# Design review: a minibinder for an ArsR family transcriptional regulator

The target was an ArsR family transcriptional regulator.

Target sequence: MRRSASAAPLFAALGDEVRLRLVARLCREGPLSITHLTAGSHVSRQAVTKHLRVMEQAGLMRSTRRGRESHWQLDPHRLDHARRYLDQISSQWDDALARLRRFVED

Starting binder: SLARLRARLEKASKVIVADPDLSPENQAFFKLMTKIFIDQYIEELAAAGDEPDDEDEQQAKLKKFIVFLKEGFDRYKAVLKFYNQ

This is the structural model for those sequences.
Amino acid sequence: MRRSASAAPLFAALGDEVRLRLVARLCREGPLSITHLTAGSHVSRQAVTKHLRVMEQAGLMRSTRRGRESHWQLDPHRLDHARRYLDQISSQWDDALARLRRFVED
Amino acid sequence: SLARLRARLEKASKVIVADPDLSPENQAFFKLMTKIFIDQYIEELAAAGDEPDDEDEQQAKLKKFIVFLKEGFDRYKAVLKFYNQ
């Protein structure tokens, strides 16, 4: 969390399956209310709200009030940077998996 | 047992960060991601009641974990891909 454009939002997303599903849905569908995000999830509205606030505190999401209802959206610049980071390290990850494969094969 | 498998996964996964060319930031990221994936993998096996009992079963789960790591990393890349354009 030292640099604003680091992989920190990705760590938050990767640490929880519900949050990853919320991220995927917001990537695909754009801004959504808590009511829409809760529909089709297997967790309560209160749990969805807590997940959204965790991701907001990490800088991954922001809310915008539209009338009496808040809509949540991903921060496109932070996510673009996180995506580019994953692309940059992808070959190093593959190399690490190759080392692990050799180690497991004894 | 799943406890034995977890210990083996944790020991084997140390090679993931055993690259002196990784920056400290990348080493920290790989270590965190590996911990998350081990937790997820063990939880999935526990939920399925899949307890590896003998050495052959343990070894098979270790090999499947490598696929799990590859697919997990690729899934997160795919999730983030929709946001870039």

All structures and outcomes here are computed predictions, and none was confirmed by experiment.

## The Trp93 face and the Cys27 edge

Round 1 modified the starting design, the initial template, through F30Y/I66T, and predicted affinity fell. Binder Phe30 had rested against target Ile89, Gln92 and Trp93, whereas tyrosine held only Trp93, adding a hydrogen bond to its backbone. The smaller, polar Thr66 gave up target Val104. Either loss of nonpolar contact could have been responsible.

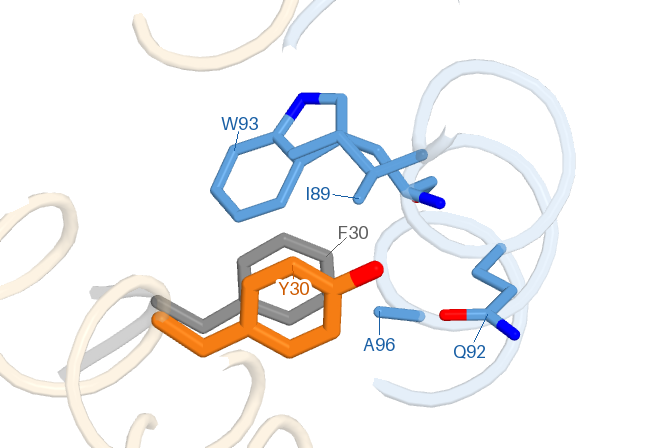
F30Y beside target Ile89, Gln92, Trp93 and Ala96, with the old side chain gray, the new one orange and target residues blue. These views use one predicted model apiece and draw its polar contacts as dashes; the text counts only contacts that most of the models share.

In round 2, predicted binding under Y83S was preserved. Binder Tyr83 had covered target Cys27, Leu74, Pro76 and Leu79, while serine made no consistent contact. The ring apparently contributed less than its reach suggested.

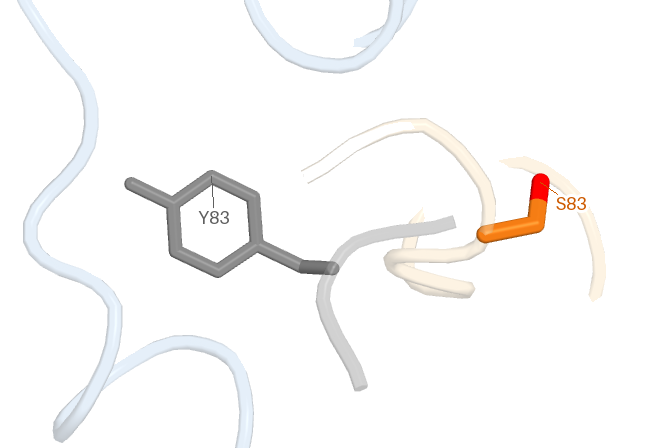
Y83S, with the old binder laid onto the new pose and no target residue near enough to draw.

Round 3 compared F82L with the template, and its predicted binding was judged better. Binder Phe82 had touched only target Cys27, but leucine also reached Ala24, perhaps because a branched side chain fitted these small helical residues better than a flat ring. F82L entered the template.

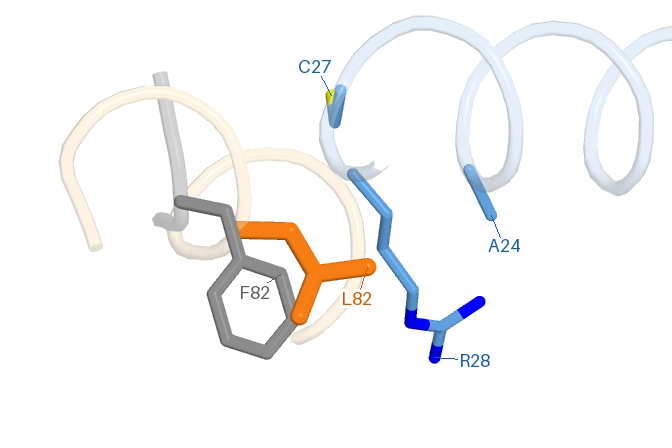
F82L beside target Ala24, Cys27 and Arg28.

In round 4, R75K was neutral for predicted binding. Like the binder's arginine, lysine lay against target Leu20, and it added a salt bridge to Glu17. That bridge brought no evident gain, so Arg75 stayed.

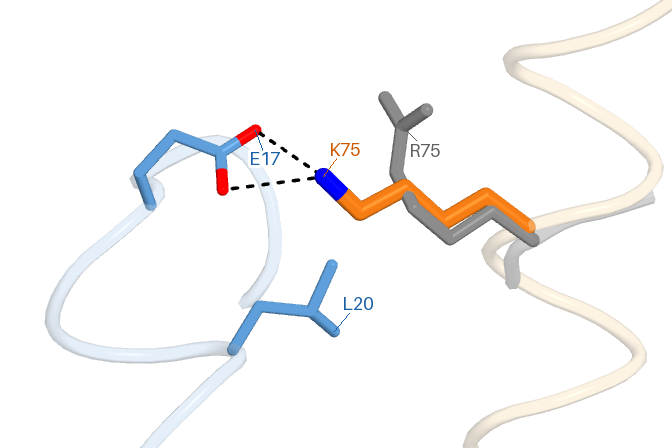
R75K beside target Glu17 and Leu20.

## Around Tyr85, Ile89 and their neighbors

The round 5 binder, with E25R/F73H, was expected to bind less avidly than the template. Binder position 25 moved its contacts from target Ser6 and Ala7 to Ala5. Binder Phe73 had nestled among target Leu86, Ile89, Ser90 and Trp93, but the more polar histidine kept only Trp93. This seemed the likelier cause, although neither mutation was tried alone.

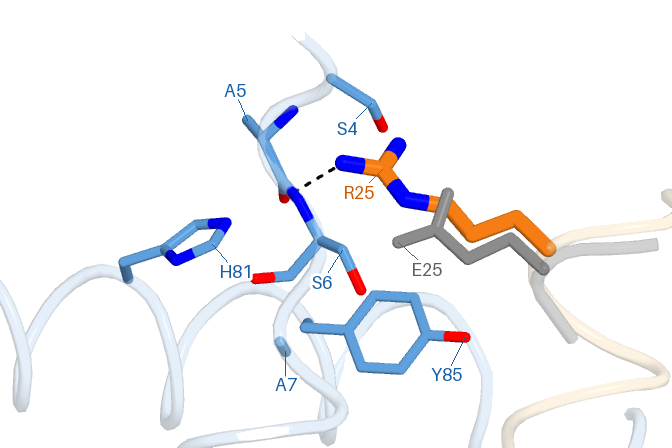
E25R beside target Ser4, Ala5, Ser6, Ala7, His81 and Tyr85.

Round 6 introduced N26Q, and predicted affinity held steady. Binder Asn26 had hydrogen-bonded to target Tyr85 and Gln92, while the longer glutamine leaned on Ile89 instead. The bonds were apparently replaceable, and the template was unchanged.

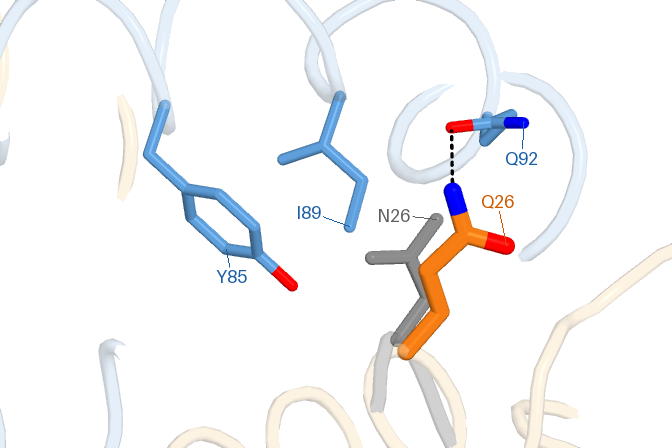
N26Q beside target Tyr85, Ile89 and Gln92.

In round 7, Y83S returned on the template carrying Leu82, and predicted binding was preserved. Of the tyrosine's target partners, serine retained just Leu79, while binder Asn84 picked up a hydrogen bond to target Arg83. The ring again looked dispensable, but with no gain from removing it, Tyr83 remained.

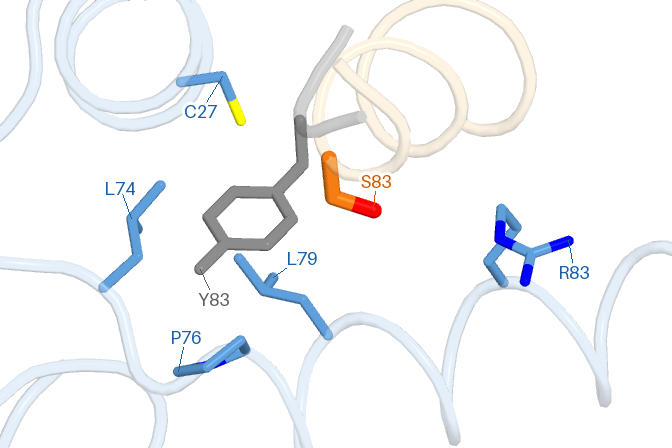
Y83S beside target Cys27, Leu74, Pro76, Leu79 and Arg83.

## The target's N-terminal and C-terminal helices

Round 8 set I36D against the template, and its predicted binding was judged worse. Binder Ile36 had sat against target Gly15, whose lack of a side chain leaves the backbone exposed. Aspartate only grazed target Ala12, and binder Tyr76 lost its hydrogen bond to the target's Leu14 backbone. A short, charged group was probably a poor cover for this surface.

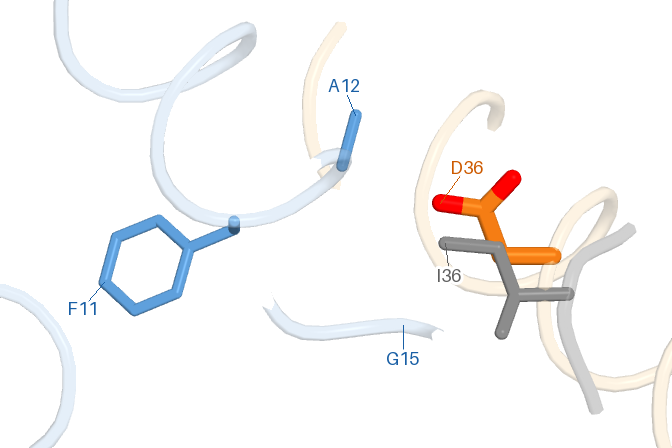
I36D beside target Phe11, Ala12 and Gly15.

In round 9, A12P/K70L was strongly unfavorable for predicted binding. Binder Ala12 had touched target Phe103, and binder Lys70 had lain along target Leu97 while forming a salt bridge with Asp94. The variant could not be placed reliably, so its contacts were unknown. Proline may have disrupted the binder's first helix, but its effect could not be separated from the loss of lysine.

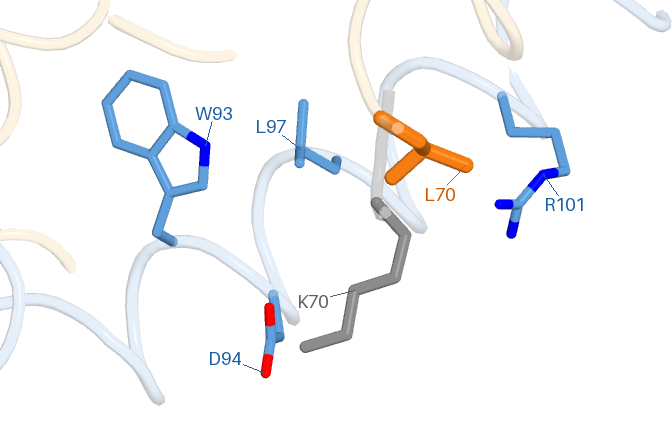
K70L beside target Trp93, Asp94, Leu97 and Arg101.

With F29H/K77R, the round 10 binder was expected to bind about as avidly as the template. Unlike phenylalanine, binder His29 missed target Leu86 and Ile89, reaching toward Ala7 and Ala8 and hydrogen-bonding to Tyr85 and the Ser4 backbone. Binder Arg77 kept lysine's contacts with target Leu86 and Ser90 and added a salt bridge to Asp87. Polar gains may have offset nonpolar losses, and neither mutation was kept.

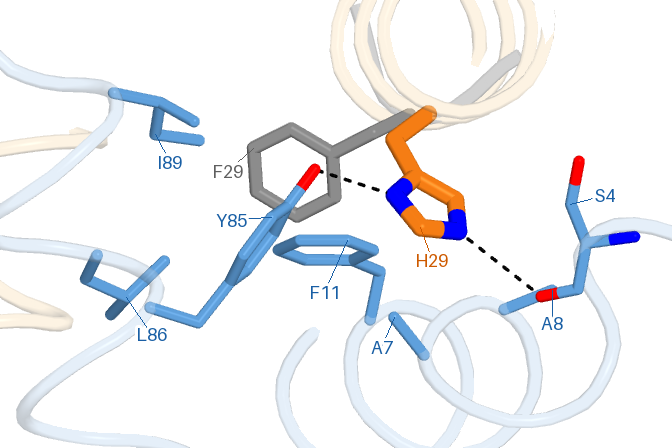
F29H beside target Ser4, Ala7, Ala8, Phe11, Tyr85, Leu86 and Ile89.

Round 11 brought in A12M, and predicted affinity stayed level. Methionine extended alanine's contact with target Phe103 to Leu100 and Val104. However, binder Phe65 left target Leu100, and binder Val15 and Gln59 lost hydrogen bonds to target Arg99 and Val104, respectively. Contact seemed merely redistributed, and Ala12 stayed.

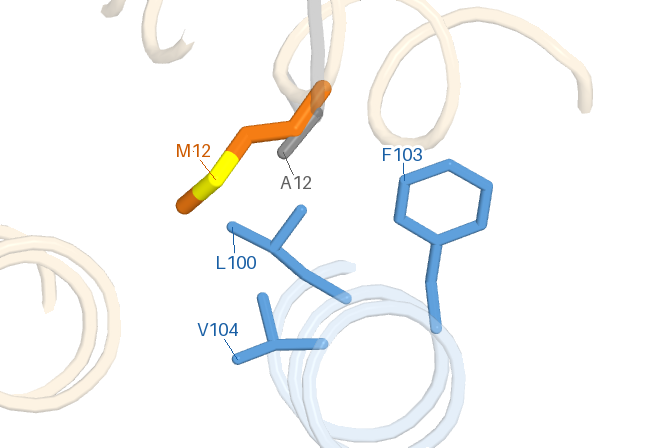
A12M beside target Leu100, Phe103 and Val104.

In round 12, predicted binding under F30M/F37R was improved. Binder Phe30 had by then been touching only target Gln92 and Trp93, and the flexible methionine also reached Ile89. Binder Phe37 had rested on target Trp93, whereas arginine found no stable partner. The gain came even though binder Asp19 and Lys70 lost their salt bridges to target Arg99 and Asp94. Methionine's fit was a plausible reason, but neither mutation was isolated, and both joined the template.

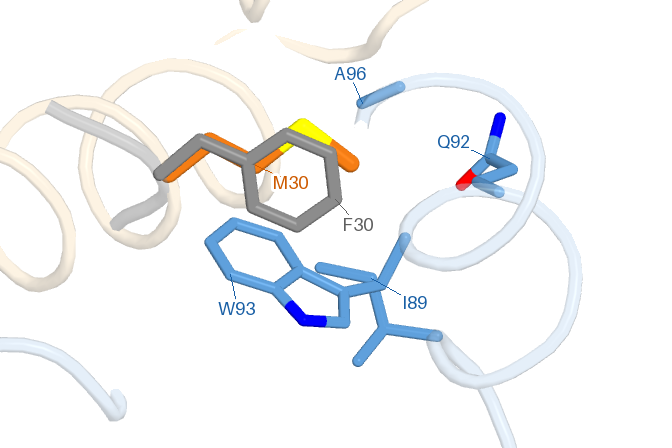
F30M beside target Ile89, Gln92, Trp93 and Ala96.

Round 13 weighed I16M against the new template, and its predicted binding was judged equivalent. Methionine kept isoleucine's contacts with target Ala96 and Leu100 and its backbone hydrogen bond to Arg99, and also reached Trp93. Other binder residues already covered that tryptophan, which may explain the lack of benefit. Ile16 was retained.

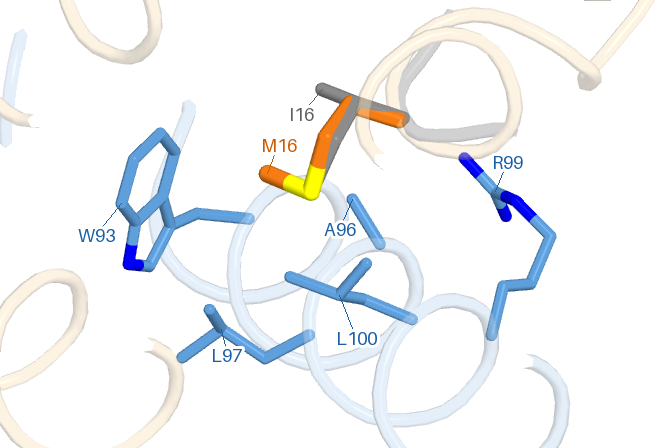
I16M beside target Trp93, Ala96, Leu97, Arg99 and Leu100.

## The surface from Phe11 to Ala24

In round 14, Y76R was favorable for predicted binding. Binder Tyr76 had lain against target Phe11, Leu14 and Leu20, with a hydrogen bond to the Phe11 backbone. Arginine kept Leu20, hydrogen-bonded to the backbone of Leu14 and Gly15, and formed a salt bridge with Glu17, as binder Arg37 now did too. Its guanidinium group probably suited the backbone carbonyls at the end of this target helix and the acid just beyond. Y76R was carried into the template.

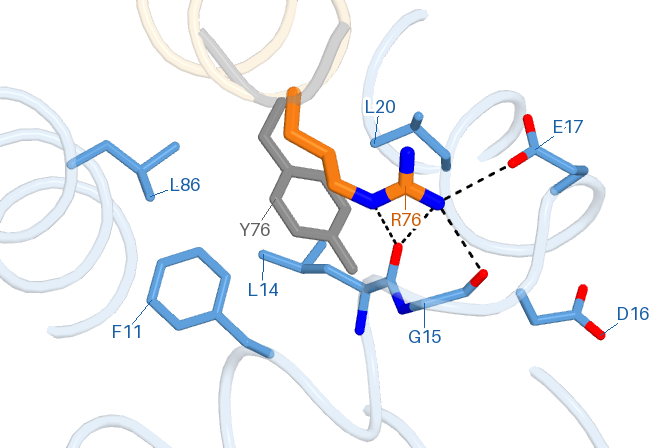
Y76R beside target Phe11, Leu14, Gly15, Asp16, Glu17, Leu20 and Leu86.

The round 15 binder, with I36V, was expected to bind far less avidly than the template. Valine, only a methylene group smaller, still touched target Gly15, but binder Arg76 lost both its packing and its hydrogen bond there. As with aspartate, replacing Ile36 disturbed binder position 76, suggesting that isoleucine supported this neighbor, though the contacts hardly explained so large a drop.

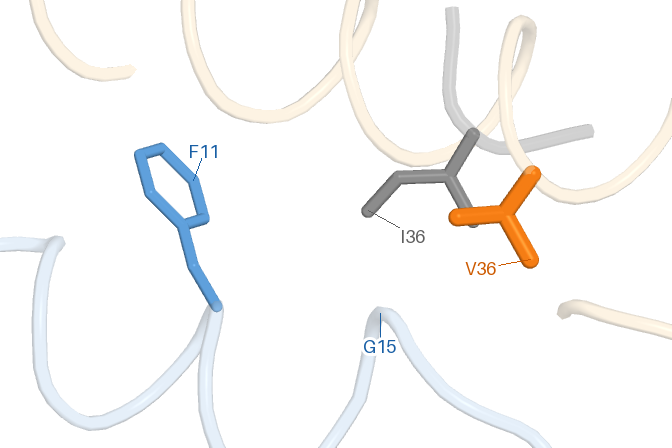
I36V beside target Phe11 and Gly15.

Round 16 introduced F29M, and predicted affinity held steady. Much like histidine earlier, methionine kept target Phe11 and Tyr85 while trading Leu86 and Ile89 for Ala7 and Ala8. The site seemed to accept more than one arrangement, and binder Phe29 stayed.

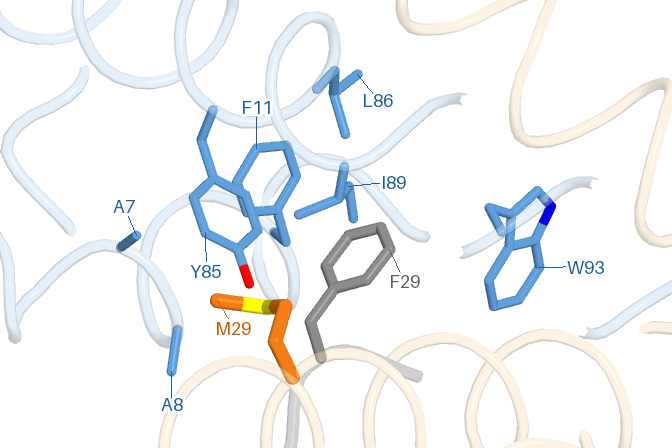
F29M beside target Ala7, Ala8, Phe11, Tyr85, Leu86, Ile89 and Trp93.

In round 17, predicted binding under V79W was severely impaired. Tryptophan touched the same target residues as valine: Leu20, Val23 and Ala24. Nearby, however, binder Ile36 and Arg76 lost their packing and hydrogen bond, respectively, with target Gly15, and binder Arg37 lost its salt bridge to target Glu17. The bulky ring probably shifted the binder away from these partners, and the mutation was dropped.

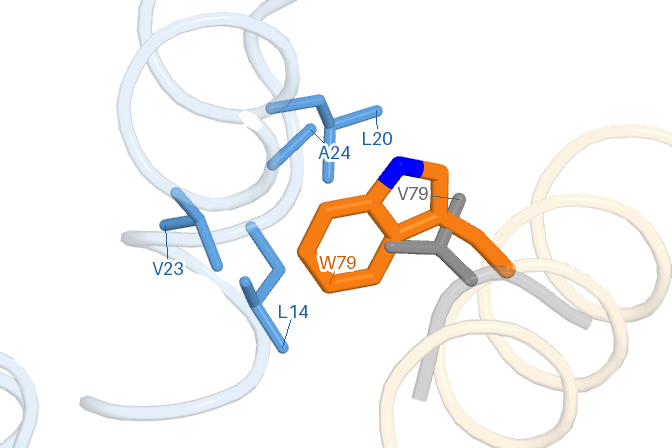
V79W beside target Leu14, Leu20, Val23 and Ala24.

## The whole interface

The best design was the round 14 template, carrying F30M/F37R/Y76R/F82L. It had a confidently modelled interface and was predicted to bind far better than the starting design.

Final binder: SLARLRARLEKASKVIVADPDLSPENQAFMKLMTKIRIDQYIEELAAAGDEPDDEDEQQAKLKKFIVFLKEGFDRRKAVLKLYNQ

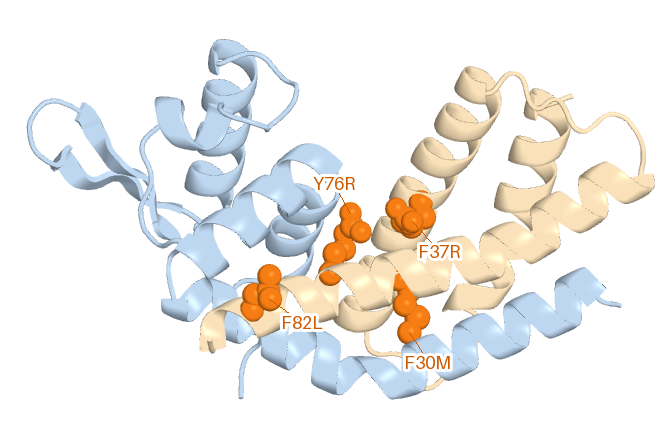
The final complex, with the target pale blue, the binder pale orange and side chains that differ from the start as orange spheres.

Overall, the predictions favored a close fit around target Leu14, Gly15 and Glu17, with arginine at binder position 76 and isoleucine at 36. Along target Leu20 to Cys27, they favored modest aliphatic side chains, valine at binder position 79 and leucine at 82. The target face from Leu86 to Val104 appeared to prefer nonpolar cover from binder Met30, Ile66 and Phe73, although that evidence came from paired mutations, as did the case for Arg37.

Binder positions 12, 16, 26, 29, 75, 77 and 83 tolerated at least one substitution, but new contacts there brought no predicted gain. The changes to avoid were shorter side chains at binder position 36, a bulky ring at 79 and, less certainly, proline in the first helix or polar replacements at 66 and 73.